Shaping a minibinder for an EthD domain

The target is an EthD domain-containing protein from Alphaproteobacteria, and the sequence used here may represent a single domain of it. The site in question is a helical surface with adjoining loops. All structures and binding effects described below are model predictions, so experiments could tell a different story.

The target sequence is: MIKVTILYPNTPGSKFDFDYYLSVHMPLSIARLGAAMTSITVERVVDPGAPWPSPQYTAICSFICESRAAYEAAFFPHMAELQADIPNYTDTEQVVLVSEIAIDHCTPATPADWTIAHA

The starting design, a 65-residue minibinder, is: RRASRASRRRRIRQALRQLRWFLRALEYFAEKAGNPGASPEERKIAAEIYKQAYEQYKDLLKLLN

The helical part of the site comprises target residues R68, E72, A73, F76, M79, A80, Q83, A84, I86 and P87, while the loops contribute P77, H78 and the stretch from D91 to Q94. Each round makes a mutation in the binder and compares the result with the current lead, the best design so far. That is initially the starting design, which cannot be placed on the target with confidence.

The first variant, Q52V, has a lower predicted affinity for the target than the current lead. It replaces a polar amide in the binder's second helix with a branched hydrocarbon. Valine is a poor helix former, which may matter, but neither design docks reliably enough to tell. Q52 stays.

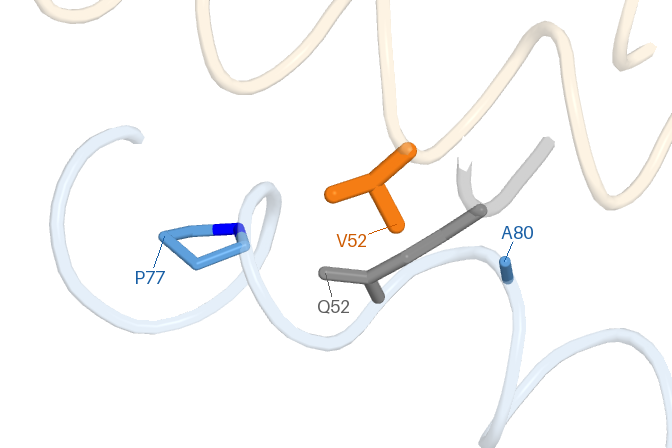
Q52V near target P77 and A80, with the old side chain in gray, the new one in orange and target residues in blue. The close-ups each come from a single predicted structure, whose polar contacts are dashed; the discussion ignores those that don't recur across predictions.

In round two, the W21E variant's predicted affinity decreases. A broad aromatic ring in the first helix gives way to a small, charged group. Losing nonpolar surface is a plausible cause, although the binding geometry remains uncertain, and the tryptophan is kept.

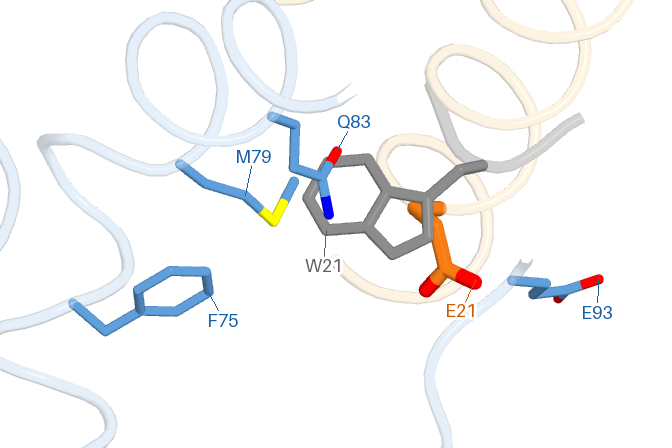
W21E with target F75, M79, Q83 and E93.

The effect of A25Y, one turn farther along that helix, is computed to be unfavorable for binding. Tyrosine needs much more room than alanine and may not find it here. No dependable contacts are available to test that idea, and A25 remains.

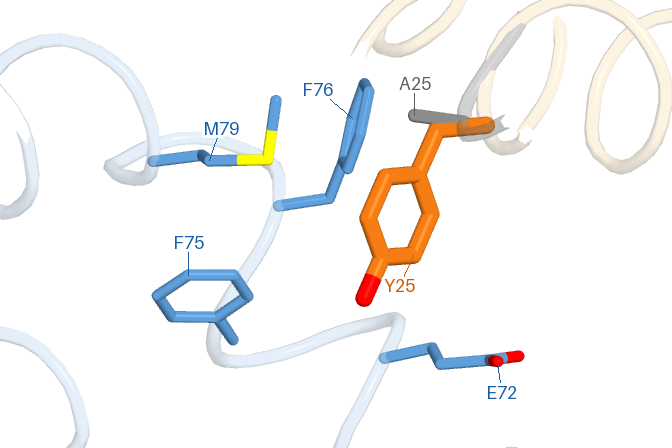
A25Y with target E72, F75, F76 and M79, the old binder overlaid on the new pose.

With Q18E in place, the binder is predicted to hold the target more loosely. Glutamate preserves the shape of this first-helix side chain but adds a negative charge and cannot donate a hydrogen bond. The placement is still too doubtful to say which matters, and the mutation is dropped.

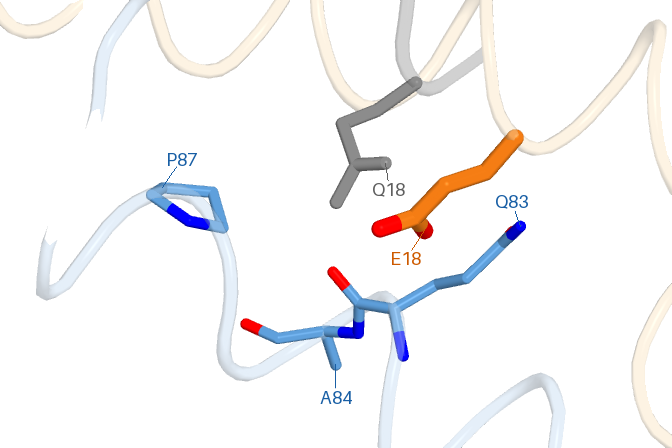
Q18E with target Q83, A84 and P87.

The Q18F variant is also expected to bind less tightly than the current lead. Again there are no trustworthy contacts, but since neither an acid nor an aromatic ring serves, the neutral amide may itself be useful. Glutamine is retained.

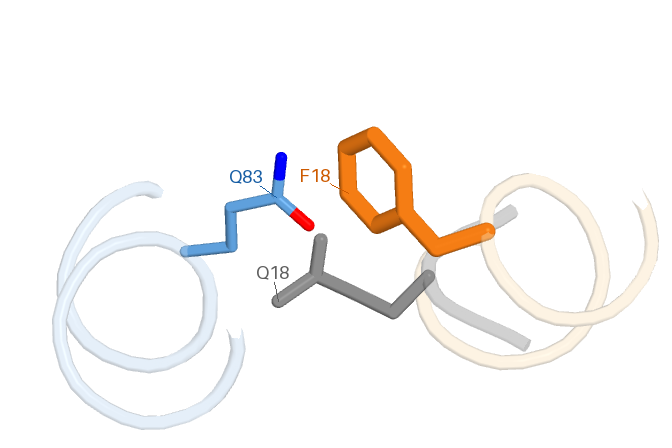
Q18F beside target Q83, with the old binder superimposed on the new pose.

Variant R10Y shows lower predicted affinity. It removes a flexible, positively charged side chain from the arginine-rich beginning of the first helix. The binder's orientation is unresolved with either residue, so no particular interaction can be blamed, and R10 stays.

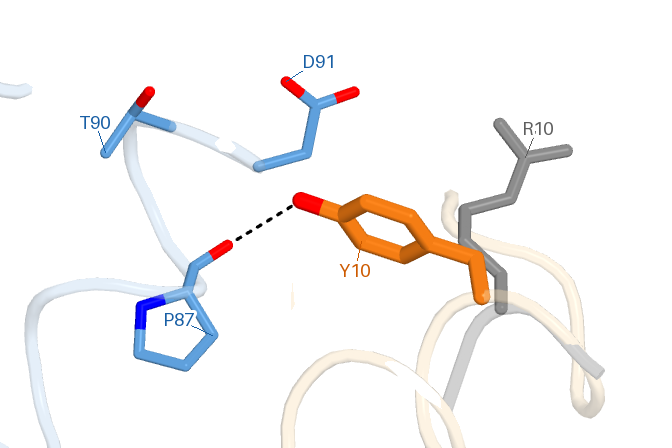
R10Y with target P87, T90 and D91, the old binder overlaid on the new pose.

In round seven, the A53Y variant's computed affinity falls. The mutation puts a large, rigid ring with a polar tip on the second helix. That shape may be hard to accommodate, though neither structure is reliable enough to show it. The starting design remains the lead.

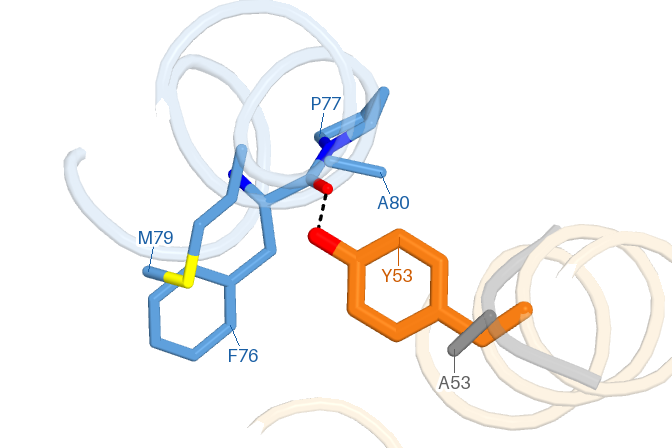
A53Y with target F76, P77, M79 and A80, the old binder overlaid on the new pose.

The effect of Q52S is predicted to be neutral for binding, and it is not taken up. Serine is tolerated where valine is not, which hints that polarity counts for more than length here. With the docking still unsettled, that reading is tentative.

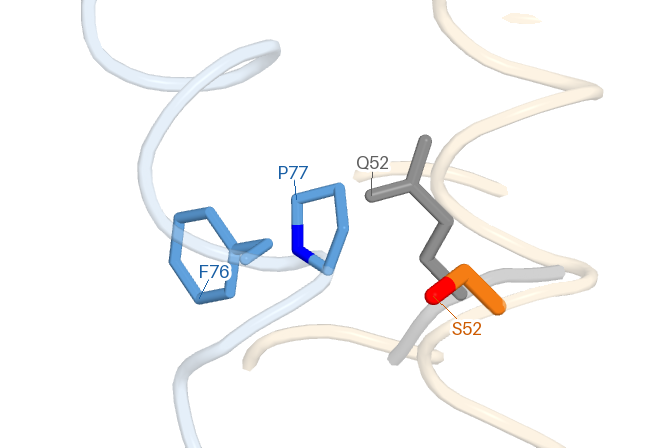
Q52S near target F76 and P77, with the old binder superimposed on the new pose.

Carrying F22Y, the binder is modelled to bind about as before. The mutation adds only a hydroxyl to a ring in the first helix, and it leaves the binding mode as uncertain as it was. The lead keeps its phenylalanine.

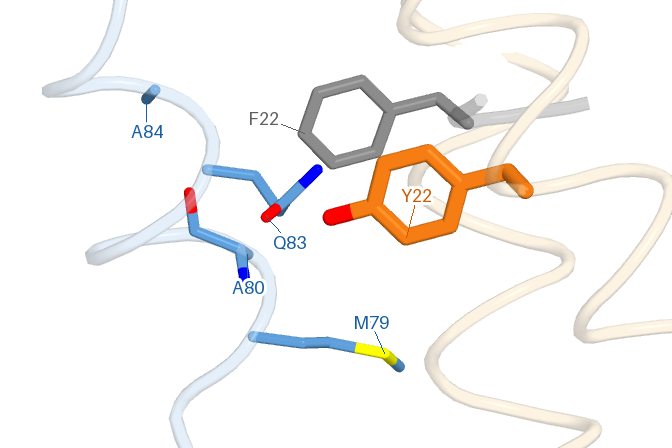
F22Y with target M79, A80, Q83 and A84.

The A53L variant is expected to bind far more tightly than the current lead. The binder now takes up a credible position on the target, with L53 packed against F76 and M79. These aromatic and sulfur-containing side chains offer a nonpolar surface well suited to leucine. Given the result with tyrosine, the likely explanation is a matter of fit: alanine is too short, tyrosine too bulky or polar, and leucine about the right size. A53L becomes the current lead.

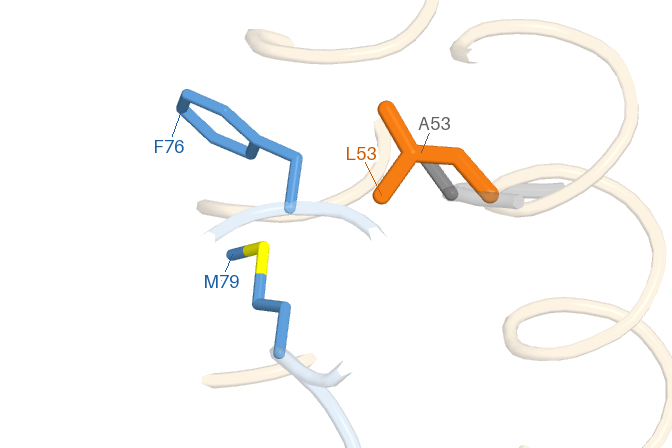
A53L with target F76 and M79, the old binder overlaid on the new pose.

Variant R17I has lower predicted affinity than this new lead. R17, in the first helix, hydrogen-bonds to the target backbone at D91 and T92, and both packs against E93 and forms a salt bridge with it. Isoleucine preserves only the packing. Binder W21 also loses contact with target Q83, and binder Q14 shifts its hydrogen bond from the backbone of Q83 to that of T92. New backbone bonds from binder R13 to D91 and from binder Q18 to Q83 apparently cannot compensate. The acidic loop seems to call for a positively charged hydrogen-bond donor, and R17 is kept.

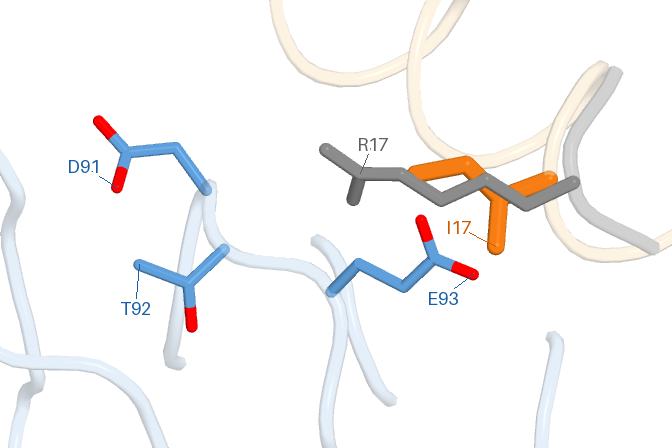
R17I with target D91, T92 and E93.

In round twelve, the R10L variant's predicted affinity declines. R10 donates a hydrogen bond to the backbone of target P87 and lies against D91, whereas leucine makes no lasting contact. Although binder A25 gains packing on target M79, binder Q14 loses its hold on Q83 and I86, and R17 its bond to D91. As tyrosine also fares worse here, arginine's reach and charge probably help secure this end of the helix. R10 stays.

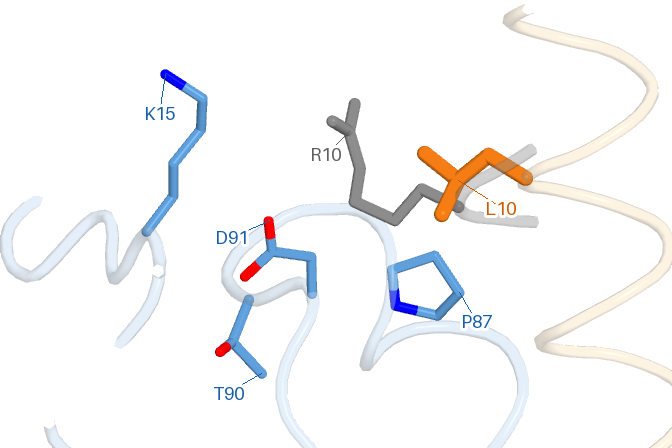
R10L with target K15, P87, T90 and D91.

The effect of I49L is computed to be favorable for binding. In the second helix, I49 packs against target E72 and F76. Leucine keeps E72 and exchanges F76 for A73 and P77. The two side chains are isomers, so the predicted gain is unlikely to come from added bulk. Branching farther from the backbone may let leucine settle better against the small nonpolar surfaces of alanine and proline, and it also suits a helix. I49L joins A53L in the lead.

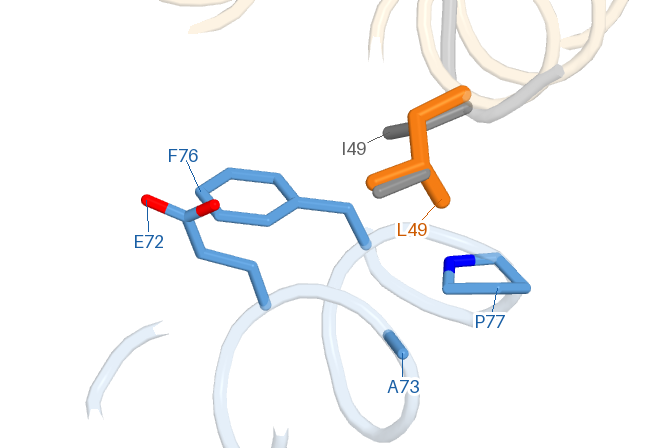
I49L with target E72, A73, F76 and P77.

With Y28W introduced, the binder is predicted to bind more loosely. Y28, in the first helix, both hydrogen-bonds to target E72 and rests against it. Tryptophan still supplies a hydrogen bond, but its ring packs on R68 instead. The tyrosine may simply fit the glutamate more closely, though the contacts do not settle the matter. The mutation is set aside.

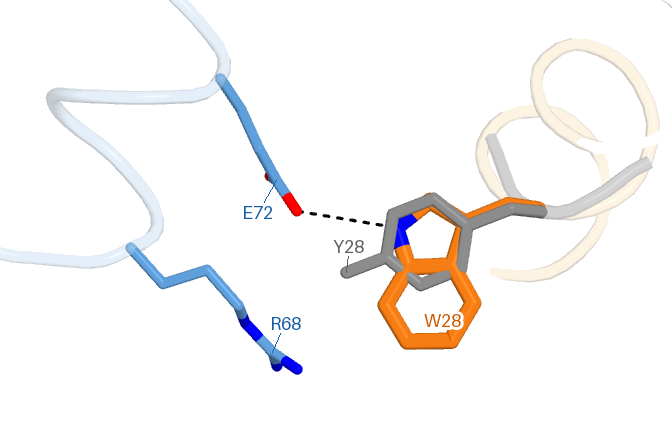
Y28W with target R68 and E72.

The K32A variant is expected to bind less tightly than the current lead. K32, a turn beyond Y28, forms a salt bridge with target E72, while alanine is uncharged and makes no stable contact. The hydrogen bond from binder Q14 to the backbone of target Q83 disappears too, well away from the mutation. The lysine probably both complements the acid and steadies the helix, and it is retained.

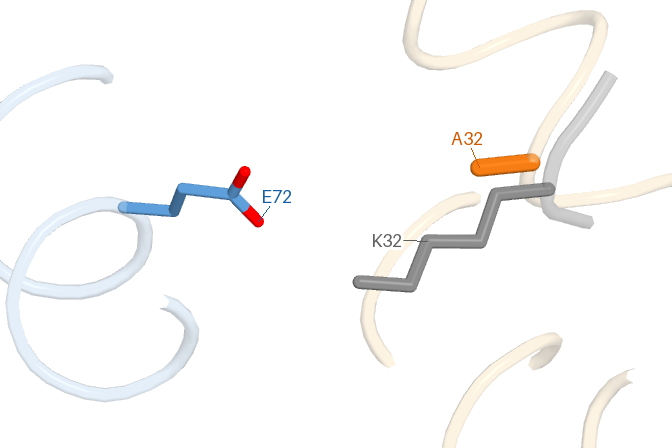
K32A beside target E72.

Variant R11W has a predicted affinity similar to that of the lead. R11, early in the first helix, only grazes target P87, while tryptophan packs against P87 and N88. Added contact at the rim of the site need not pay, perhaps because much of the ring remains exposed to water. R11 is left unchanged.

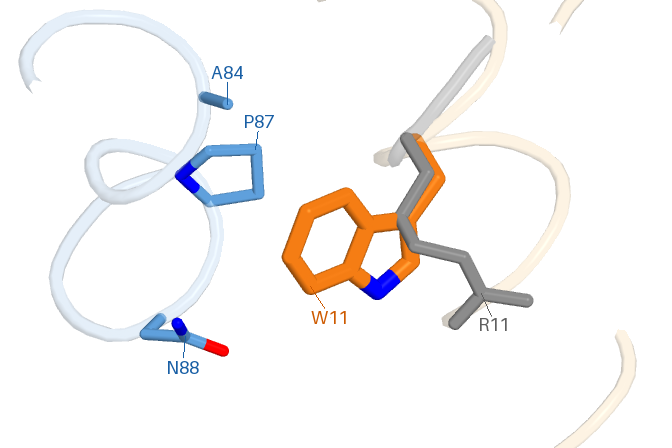
R11W with target A84, P87 and N88.

In round seventeen, the Q18G variant's computed affinity drops. In the current lead, Q18 hydrogen-bonds to the backbone of target A80 and packs against Q83, which glycine scarcely reaches. Binder R17 loses its salt bridge with E93, and binder Q14 moves its hydrogen bond from the backbone of Q83 to that of T90. Glycine may also loosen the helix. Together with the glutamate and phenylalanine results, this suggests that the position suits a neutral polar side chain of moderate size. Q18 stays.

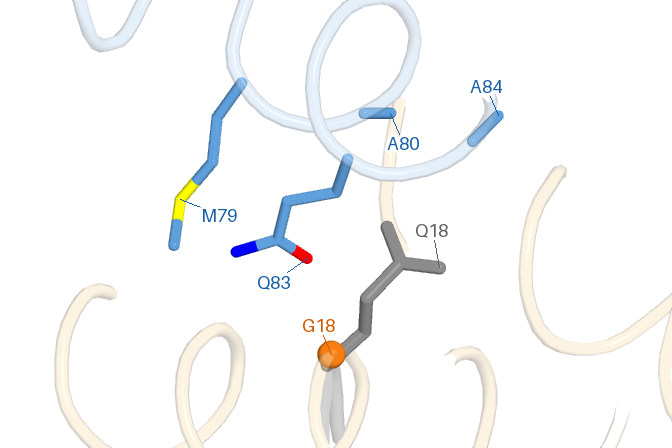
Q18G with target M79, A80, Q83 and A84.

The effect of Q14H is predicted to be favorable for binding. At this first-helix position, histidine does what glutamine does, hydrogen-bonding to the backbone of target Q83 and packing against I86 and P87. The differences lie elsewhere: binder W21 gains contact with I86 and binder A25 with M79, while binder Q18 gives up its bond to A80. The more rigid ring may seat the helix so that its nonpolar face packs better. Q14H is carried forward.

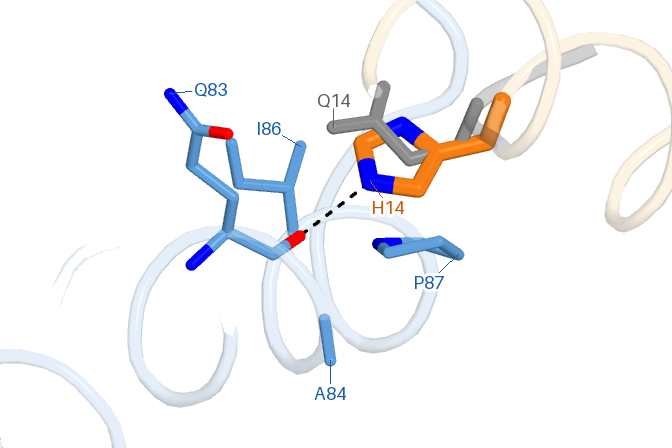
Q14H with target Q83, A84, I86 and P87.

The best design overall is therefore Q14H+I49L+A53L. Its predicted binding is far better than that of the starting design, and its interface is modelled with confidence.

Its sequence is: RRASRASRRRRIRHALRQLRWFLRALEYFAEKAGNPGASPEERKIAAELYKQLYEQYKDLLKLLN

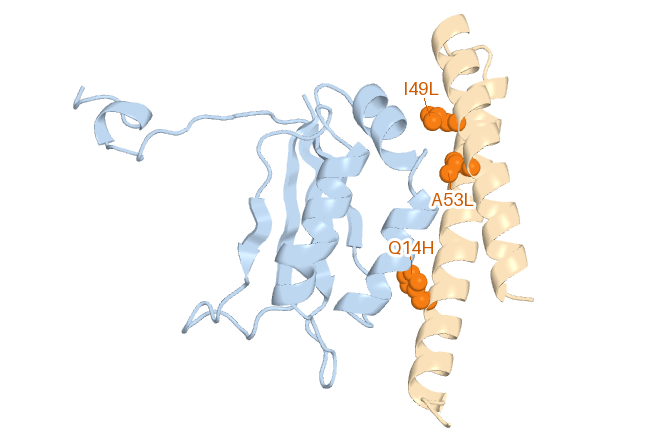
The final complex, with the target in pale blue, the binder in pale orange and the mutated side chains as orange spheres.

The predictions favor a binder that covers the target's nonpolar patch around F76 and M79 with well-fitted side chains. Leucine at binder position 53 makes the largest difference, and leucine at 49 extends the coverage to A73 and P77. Binder F22, A25 and F29 complete the patch, while W21 spreads across target Q83, I86, E93 and Q94. Beside them, binder Q52 rests on P77, and Q56, which no round tests, hydrogen-bonds to the target backbone at F76, P77, M79 and A80.

On either flank, the predictions favor positive charge and hydrogen-bond donors. Binder Y28 and K32 engage target E72, while R17 and R20 pair with E93, and R17 also bonds to the loop backbone. Arginine is the preferred residue of those tried at position 10. Near target Q83, histidine at 14 and glutamine at 18 combine polarity with packing.

The changes to avoid, by these predictions, are nonpolar replacements for R10, R17 or K32, an acid at 18 or 21, glycine at 18 and valine at 52. Larger aromatic side chains are disfavored at 18, 25, 28 and 53, and bring no clear gain at 11 or 22. In the models, this surface rewards matched shape and charge more than sheer size.